# Fitting a minibinder to ubiquitin-like protein 3

The binder covers a patch of beta strands and adjoining loops on ubiquitin-like protein 3 from Mortierellaceae. The surface is largely nonpolar, with positively charged side chains at its edges, and the 63-residue binder lays two helices across it.

Target: MADTHTTPAAGSGAGAGAAVDTDMVALTLLLVSGSRTTFTFQANATIEHVKNKVFENWPKEWQDERPASPQSLKILYLGKFLSDGSTLDSNKIQPGATTIVHLTIKAPEQELHGSSKSDSAVK

Starting binder: SIEEELKEIKEILIKLIKNLSKEEAREIVKEHLDNFEKENNLKDDPIFISVKSTAKGLLEKKS

Modelled complex:
Amino acid sequence: MADTHTTPAAGSGAGAGAAVDTDMVALTLLLVSGSRTTFTFQANATIEHVKNKVFENWPKEWQDERPASPQSLKILYLGKFLSDGSTLDSNKIQPGATTIVHLTIKAPEQELHGSSKSDSAVK
Amino acid sequence: SIEEELKEIKEILIKLIKNLSKEEAREIVKEHLDNFEKENNLKDDPIFISVKSTAKGLLEKKS
Repeated sequence: MADTHTTPAAGSGAGAGAAVDTDMVALTLLLVSGSRTTFTFQANATIEHVKNKVFENWPKEWQDERPASPQSLKILYLGKFLSDGSTLDSNKIQPGATTIVHLTIKAPEQELHGSSKSDSAVK
Repeated sequence: SIEEELKEIKEILIKLIKNLSKEEAREIVKEHLDNFEKENNLKDDPIFISVKSTAKGLLEKKS
């Protein structure tokens, strides 16, 4: 009797079934290579959160392009690079059909002449 | 700056055109360029016009 309480379908209806498709945004991240992967986020997730989740779950097939940090990721949508503090819904990315955005990986700041290798201004 | 963003967008779009189907690439390129033009008021900007022309030319060559 009590055992059936602890495994109840009620628990399944309250939590698991609410993986919340109505509030979940399907975001397809497209690399310049043409490779893509899809992640889901809450509609109110910030772009910063999106970058963190993608970084933590970086696809194995993208290993050659793995960023140094989540901050190296830039998301381009409709000609606009999305601000880290904005949210998916504030950028008009809504639940439902997947939204395709472009994910670019900013190379670490290793601009070679920026490290003053030799006053390269010599020409 | 707008010029640096436009350069980044151009490089991204060129690679997308190369690697996607013609139909997907055309749609994505159009949406990005149209919105970038609108958001930044670049209708008559010669650099933007050049980028748009380059992307259109690459799309036409894909078939």

All structures and outcomes here are model predictions, and experiments might show something different.

Initially, the binder's first helix lies along target V32, L76 and F81, while its second reaches from target R36 to the loop holding L78 and G79. Each mutant is made from the best design so far and compared with it.

## I12→Y and H32→S

What happens with tyrosine in the first helix and serine in the second?

Prediction: The mutant scores below the starting design and cannot be placed confidently on the target. Binder I12 had nestled among target V32, L76, F81 and T104, and binder H32 against L76, L78 and G79. Tyrosine may crowd its site, or serine may leave a gap; the pair does not tell us which.

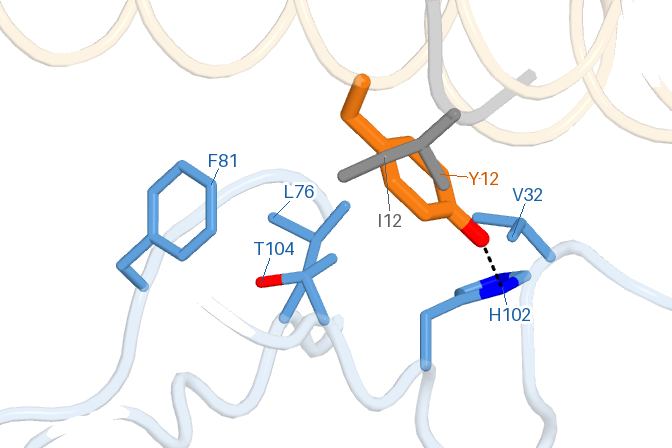
I12→Y amid target V32, L76, F81, H102 and T104, with the old side chain gray, the new one orange and target residues blue. Throughout, dashed lines are the polar contacts of just the one model drawn; the text goes by what most predictions agree on, which may be fewer bonds.

## E8→I and N19→Q

How does the first helix respond to losing a charge and lengthening an amide?

Prediction: It scores far below the starting design, with no reliable binding position. Binder E8 had formed a salt bridge with target K74, which isoleucine cannot do. Binder N19 had hydrogen-bonded to the backbone of target V32, and glutamine may overreach. Either edit could be responsible.

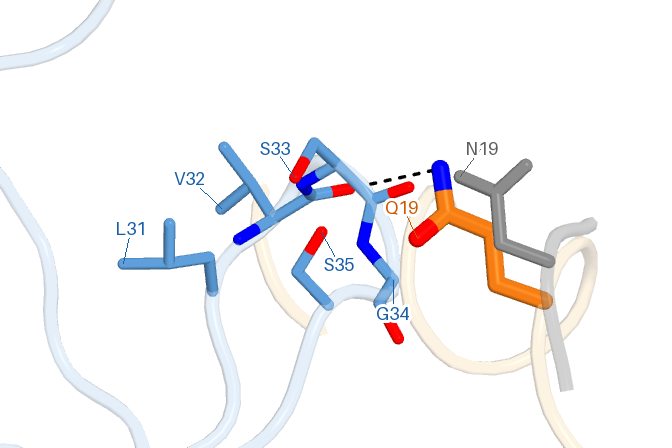
N19→Q beside target L31, V32, S33, G34 and S35.

## N35→G and F36→L

What do smaller side chains do opposite the target's L78 and G79?

Prediction: This mutant scores above the starting design, and both edits carry forward. Binder G35 gives up asparagine's hydrogen bond to the target L78 backbone and only grazes that residue, while L36 keeps phenylalanine's contact with G79. Binder H32 gains contact with target Y77 and a hydrogen bond to the G79 backbone. Together, the edits may let the helix settle better against the loop.

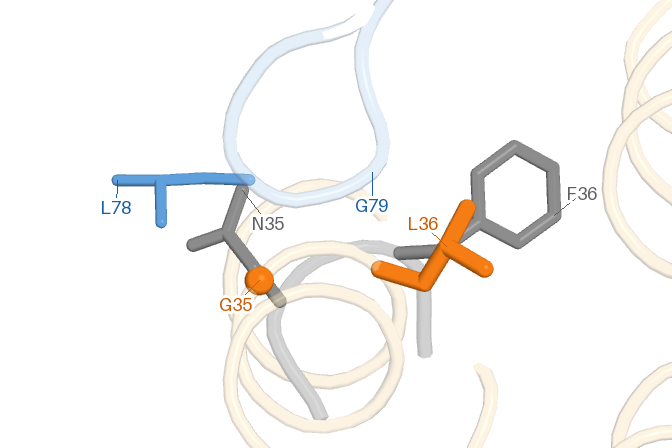
N35→G and F36→L facing target L78 and G79.

## N19→L

What about a nonpolar side chain of similar size at binder position 19?

Prediction: Leucine scores far below the best design so far. It still rests on target V32 and S33 but cannot make asparagine's hydrogen bond to the V32 backbone. Binder H32 also loses its bond to target G79. Packing alone seems a poor substitute for the amide.

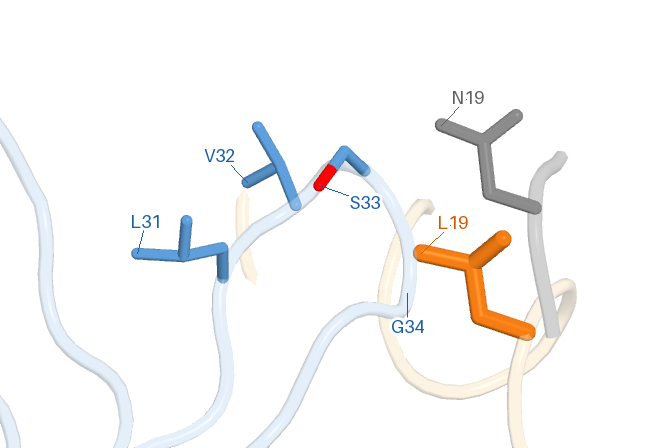
N19→L next to target L31, V32, S33 and G34.

## L20→K

How does lysine fare in the loop between the binder's helices?

Prediction: The result is far below the best design so far, and its placement is uncertain. Binder L20 had lain against target L30 and G34. Lysine probably brings charge to a nonpolar spot, and target R36 may repel it.

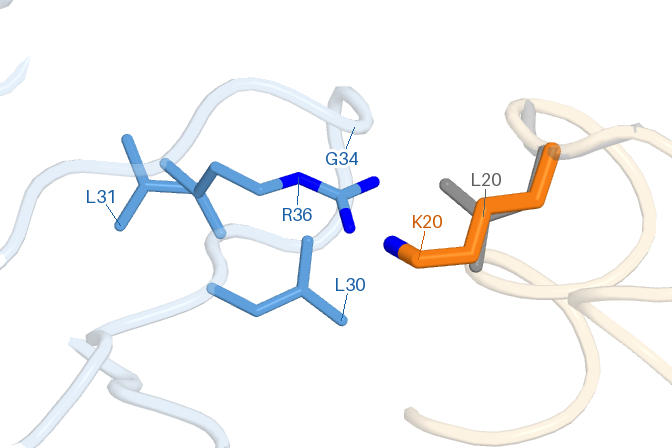
L20→K, overlaid on the earlier design's pose, with target L30, L31, G34 and R36.

## I9→F and N19→M

Suppose the first helix takes an aromatic ring and a methionine?

Prediction: The pair scores far below the best design so far, without a dependable pose. Binder I9 had fitted against target L76 and F81, where a ring may be too bulky. Methionine cannot supply N19's hydrogen bond to target V32. Their separate effects are unknown.

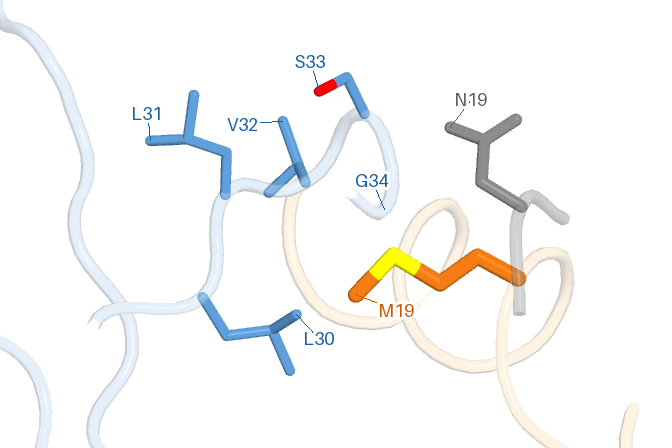
N19→M near target L30, L31, V32, S33 and G34.

## E24→D

What follows from shortening the acid that faces target R36?

Prediction: Aspartate scores below the best design so far. Like glutamate, it forms a salt bridge with R36, so the contacts do not explain the drop. Its shorter reach or weaker preference for helices might matter.

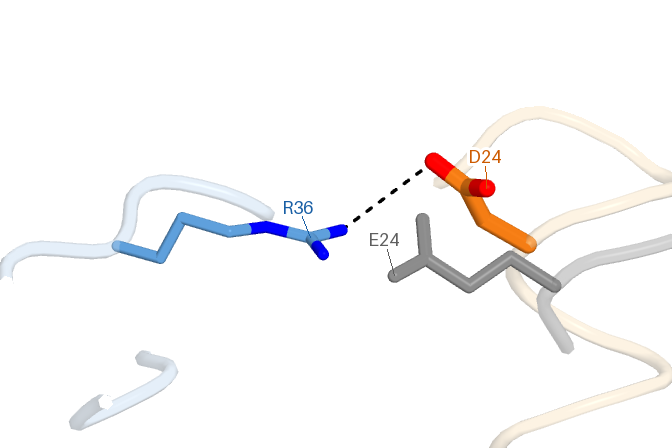
E24→D opposite target R36.

## K15→R and L16→E

How do these neighboring edits play out over target V32?

Prediction: They score far below the best design so far, leaving the binding position unresolved. Binder K15 had touched V32, and L16 both L30 and V32. Arginine preserves lysine's charge, so glutamate against nonpolar side chains is the likelier problem, though this mutant does not isolate it.

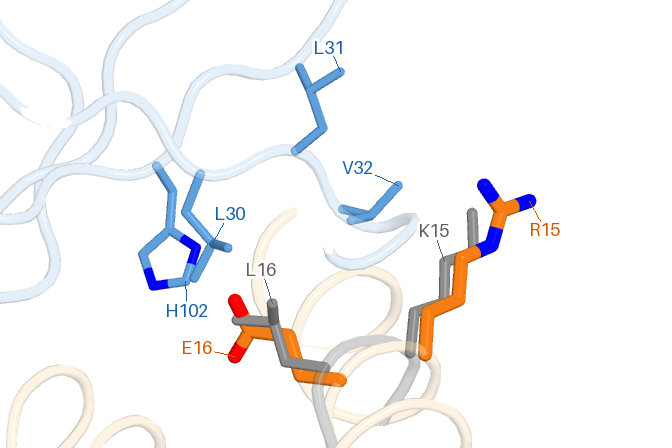
K15→R and L16→E by target L30, L31, V32 and H102.

## E8→Y and E39→T

What if an acid in each helix becomes a side chain with a hydroxyl?

Prediction: The mutant lands far below the best design so far. Binder Y8 keeps contact with target F81, reaches K106 and hydrogen-bonds to T104, but the K74 salt bridge is gone. T39 just brushes target K80, where E39 had no steady contact. Binder H32 loses its Y77 contact and G79 hydrogen bond. The new contacts apparently fail to make up for the losses.

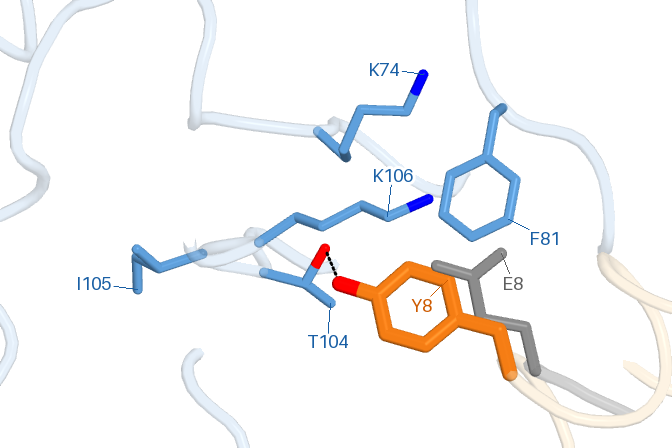
E8→Y among target K74, F81, T104, I105 and K106.

## G35→L

What does a large side chain do at binder position 35?

Prediction: It scores far below the best design so far. Leucine packs against target L78, which glycine hardly reached, but binder H32 loses touch with target Y77. The bulk may hold the helix away from its preferred seat.

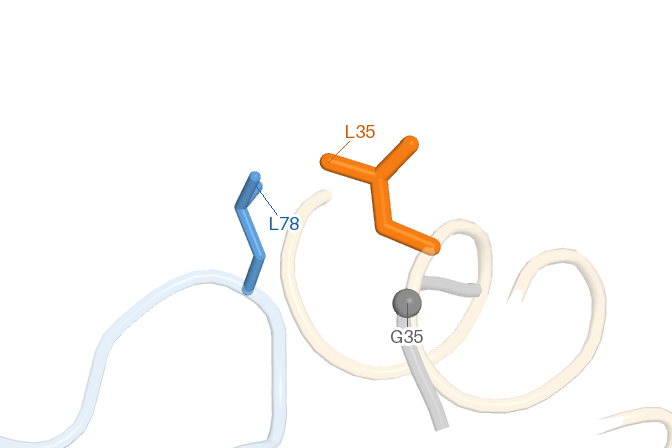
G35→L beside target L78.

## H32→W

How does a larger ring fare at binder position 32?

Prediction: Tryptophan comes in below the best design so far. It keeps target L76 and G79 and adds L78 and H102, while binder E39 gains a salt bridge with K80. However, histidine's Y77 contact and G79 backbone bond disappear. That hydrogen bond may be worth more than extra packing.

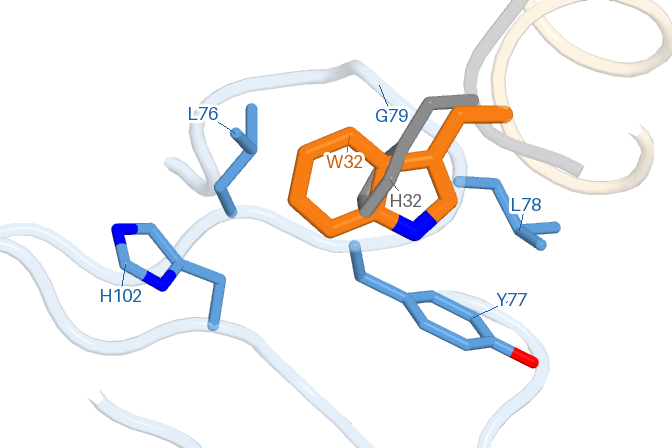
H32→W with target L76, Y77, L78, G79 and H102.

## E5→V

What happens when valine replaces an acid near the start of the first helix?

Prediction: The mutant scores about level with the best design so far and is not kept. Both side chains lean on target F81, suggesting that this contact does not need the charge.

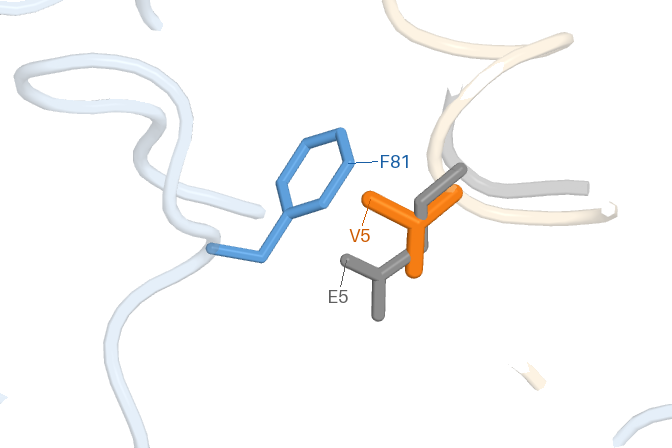
E5→V against target F81.

## L16→K

And a positive charge at binder position 16?

Prediction: Lysine scores far below the best design so far, and no convincing pose emerges. Leucine had covered target L30 and V32. Together with the earlier mutant containing glutamate here, this suggests a site unsuited to either charge.

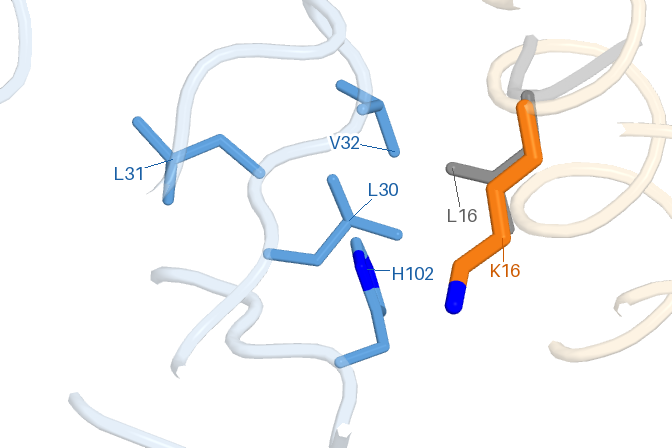
L16→K, overlaid on the earlier design's pose, with target L30, L31, V32 and H102.

## E24→V

What does valine do opposite target R36?

Prediction: This edit scores far below the best design so far. The salt bridge vanishes, and valine finds no lasting contact. Aspartate kept the bridge and cost less, so the negative charge appears important.

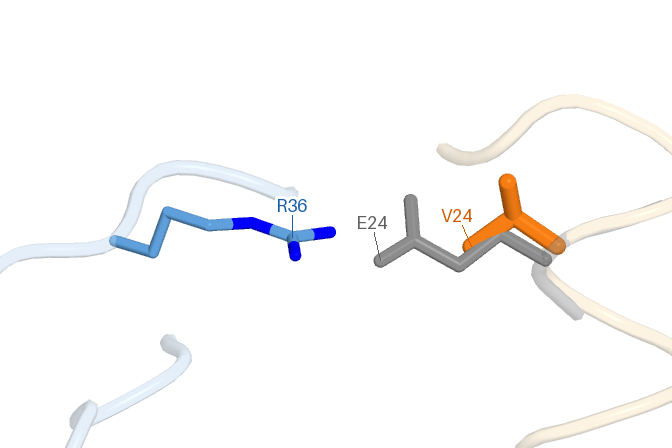
E24→V across from target R36.

## H32→N

How does a small amide compare with the ring at binder position 32?

Prediction: Asparagine scores far above the best design so far and is carried forward. It gives up histidine's packing on target L76 and Y77, but keeps the G79 backbone bond and adds hydrogen bonds to the L78 backbone and H102. An amide both donates and accepts hydrogen bonds, which likely lets it tie loop and strand together more effectively than either ring.

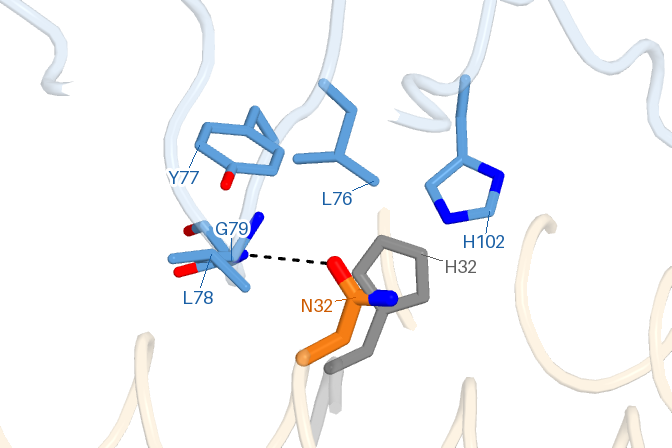
H32→N among target L76, Y77, L78, G79 and H102.

## E3→Y and I28→H

What comes of adding a ring to each helix?

Prediction: The mutant scores above the best design so far, and both edits stay. Binder I28 had touched target H102; H28 also reaches L30 and I100, while binder L16 loses contact with L30. Position 3 has no steady target contact before or after. Wider coverage by H28 is a plausible explanation, but neither edit is tested alone.

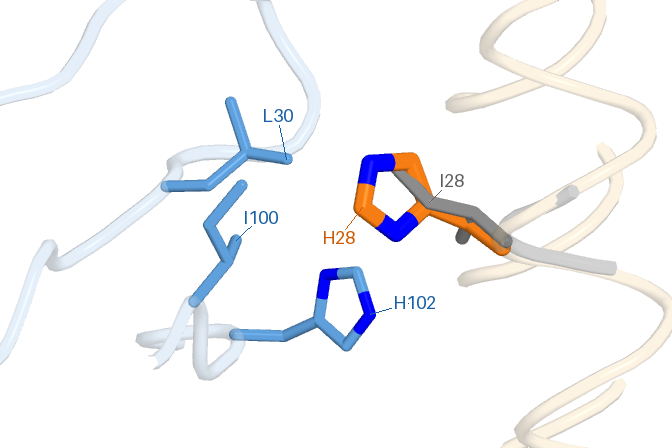
I28→H over target L30, I100 and H102.

## E8→D and E24→P

What if one salt-bridging glutamate is shortened and the other becomes proline?

Prediction: Together they score far below the best design so far. Binder D8 retains the bridge to target K74 and the contact with F81, whereas P24 loses R36 and has no stable partner. That loss echoes valine at position 24, although proline's rigid backbone or the shorter D8 could contribute.

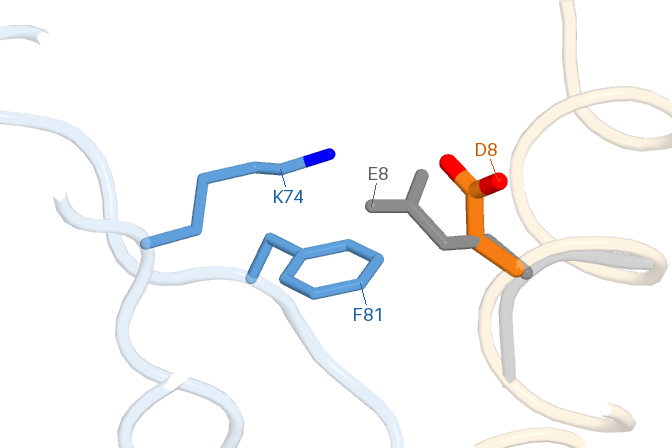
E8→D beside target K74 and F81.

## N19→W and N32→S

How does the binder respond when these asparagines become tryptophan and serine?

Prediction: It falls far below the best design so far, with no trustworthy placement. Binder N19 had bonded to the target V32 backbone, and N32 to L78, G79 and H102. Tryptophan may be too large and serine too short to reproduce those bonds, but the blame cannot be divided.

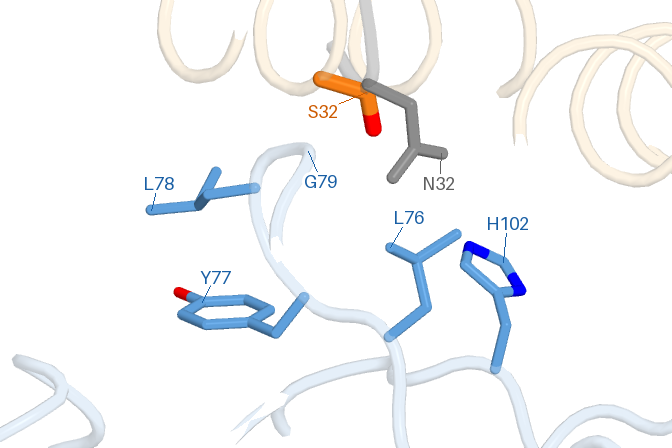
N32→S with target L76, Y77, L78, G79 and H102.

## N19→D

What about asparagine's shape with a negative charge?

Prediction: Aspartate scores below the best design so far. It still touches target S33 but loses the hydrogen bond to the V32 backbone. Asparagine probably donates that bond to a carbonyl oxygen, which a charged aspartate cannot do.

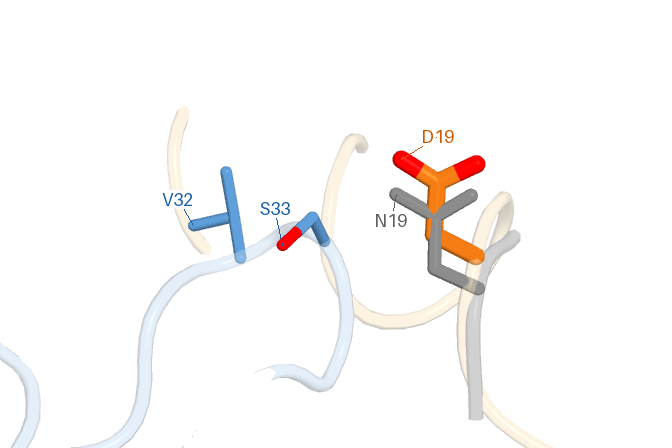
N19→D near target V32 and S33.

## The final design

The best design overall carries E3→Y, I28→H, H32→N, N35→G and F36→L. It scores far above the start, and its interface is predicted with confidence.

Final binder: SIYEELKEIKEILIKLIKNLSKEEAREHVKENLDGLEKENNLKDDPIFISVKSTAKGLLEKKS

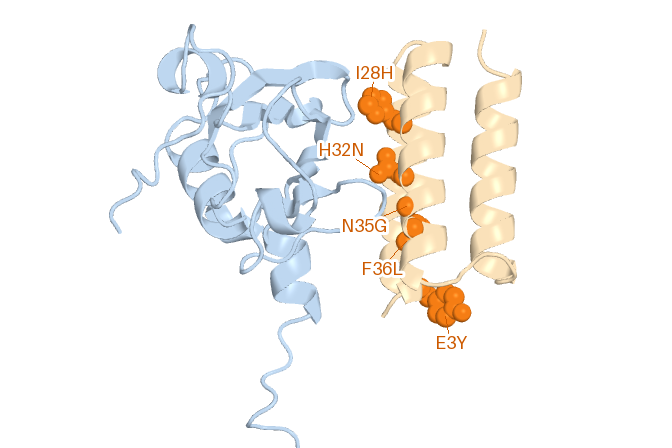
The whole final complex, with the target pale blue, the binder pale orange and side chains that differ from the start as orange spheres.

## What this target wants

The predictions favor a nonpolar core, with binder I9, I12 and L16 covering target V32, L76 and F81. They disfavor lysine at binder positions 16 and 20. Larger rings at 9 and 12 appear only in paired edits, both of which fare poorly.

Around that core, they favor precisely placed polar groups: asparagine at binder 19 for the target V32 backbone, and asparagine at binder 32 for H102 and the L78 and G79 backbone. Glutamate is preferred at binder 24, opposite target R36. Glutamate at binder 8 pairs with target K74, though it is never changed alone.

Along the second helix, the favored combination has H28 over target L30, I100 and H102, with G35 and L36 by the loop, while position 5 in the first helix tolerates valine. The predictions warn against bulk at binder 32 or 35, and against trading these hydrogen bonds and salt bridges for more packing.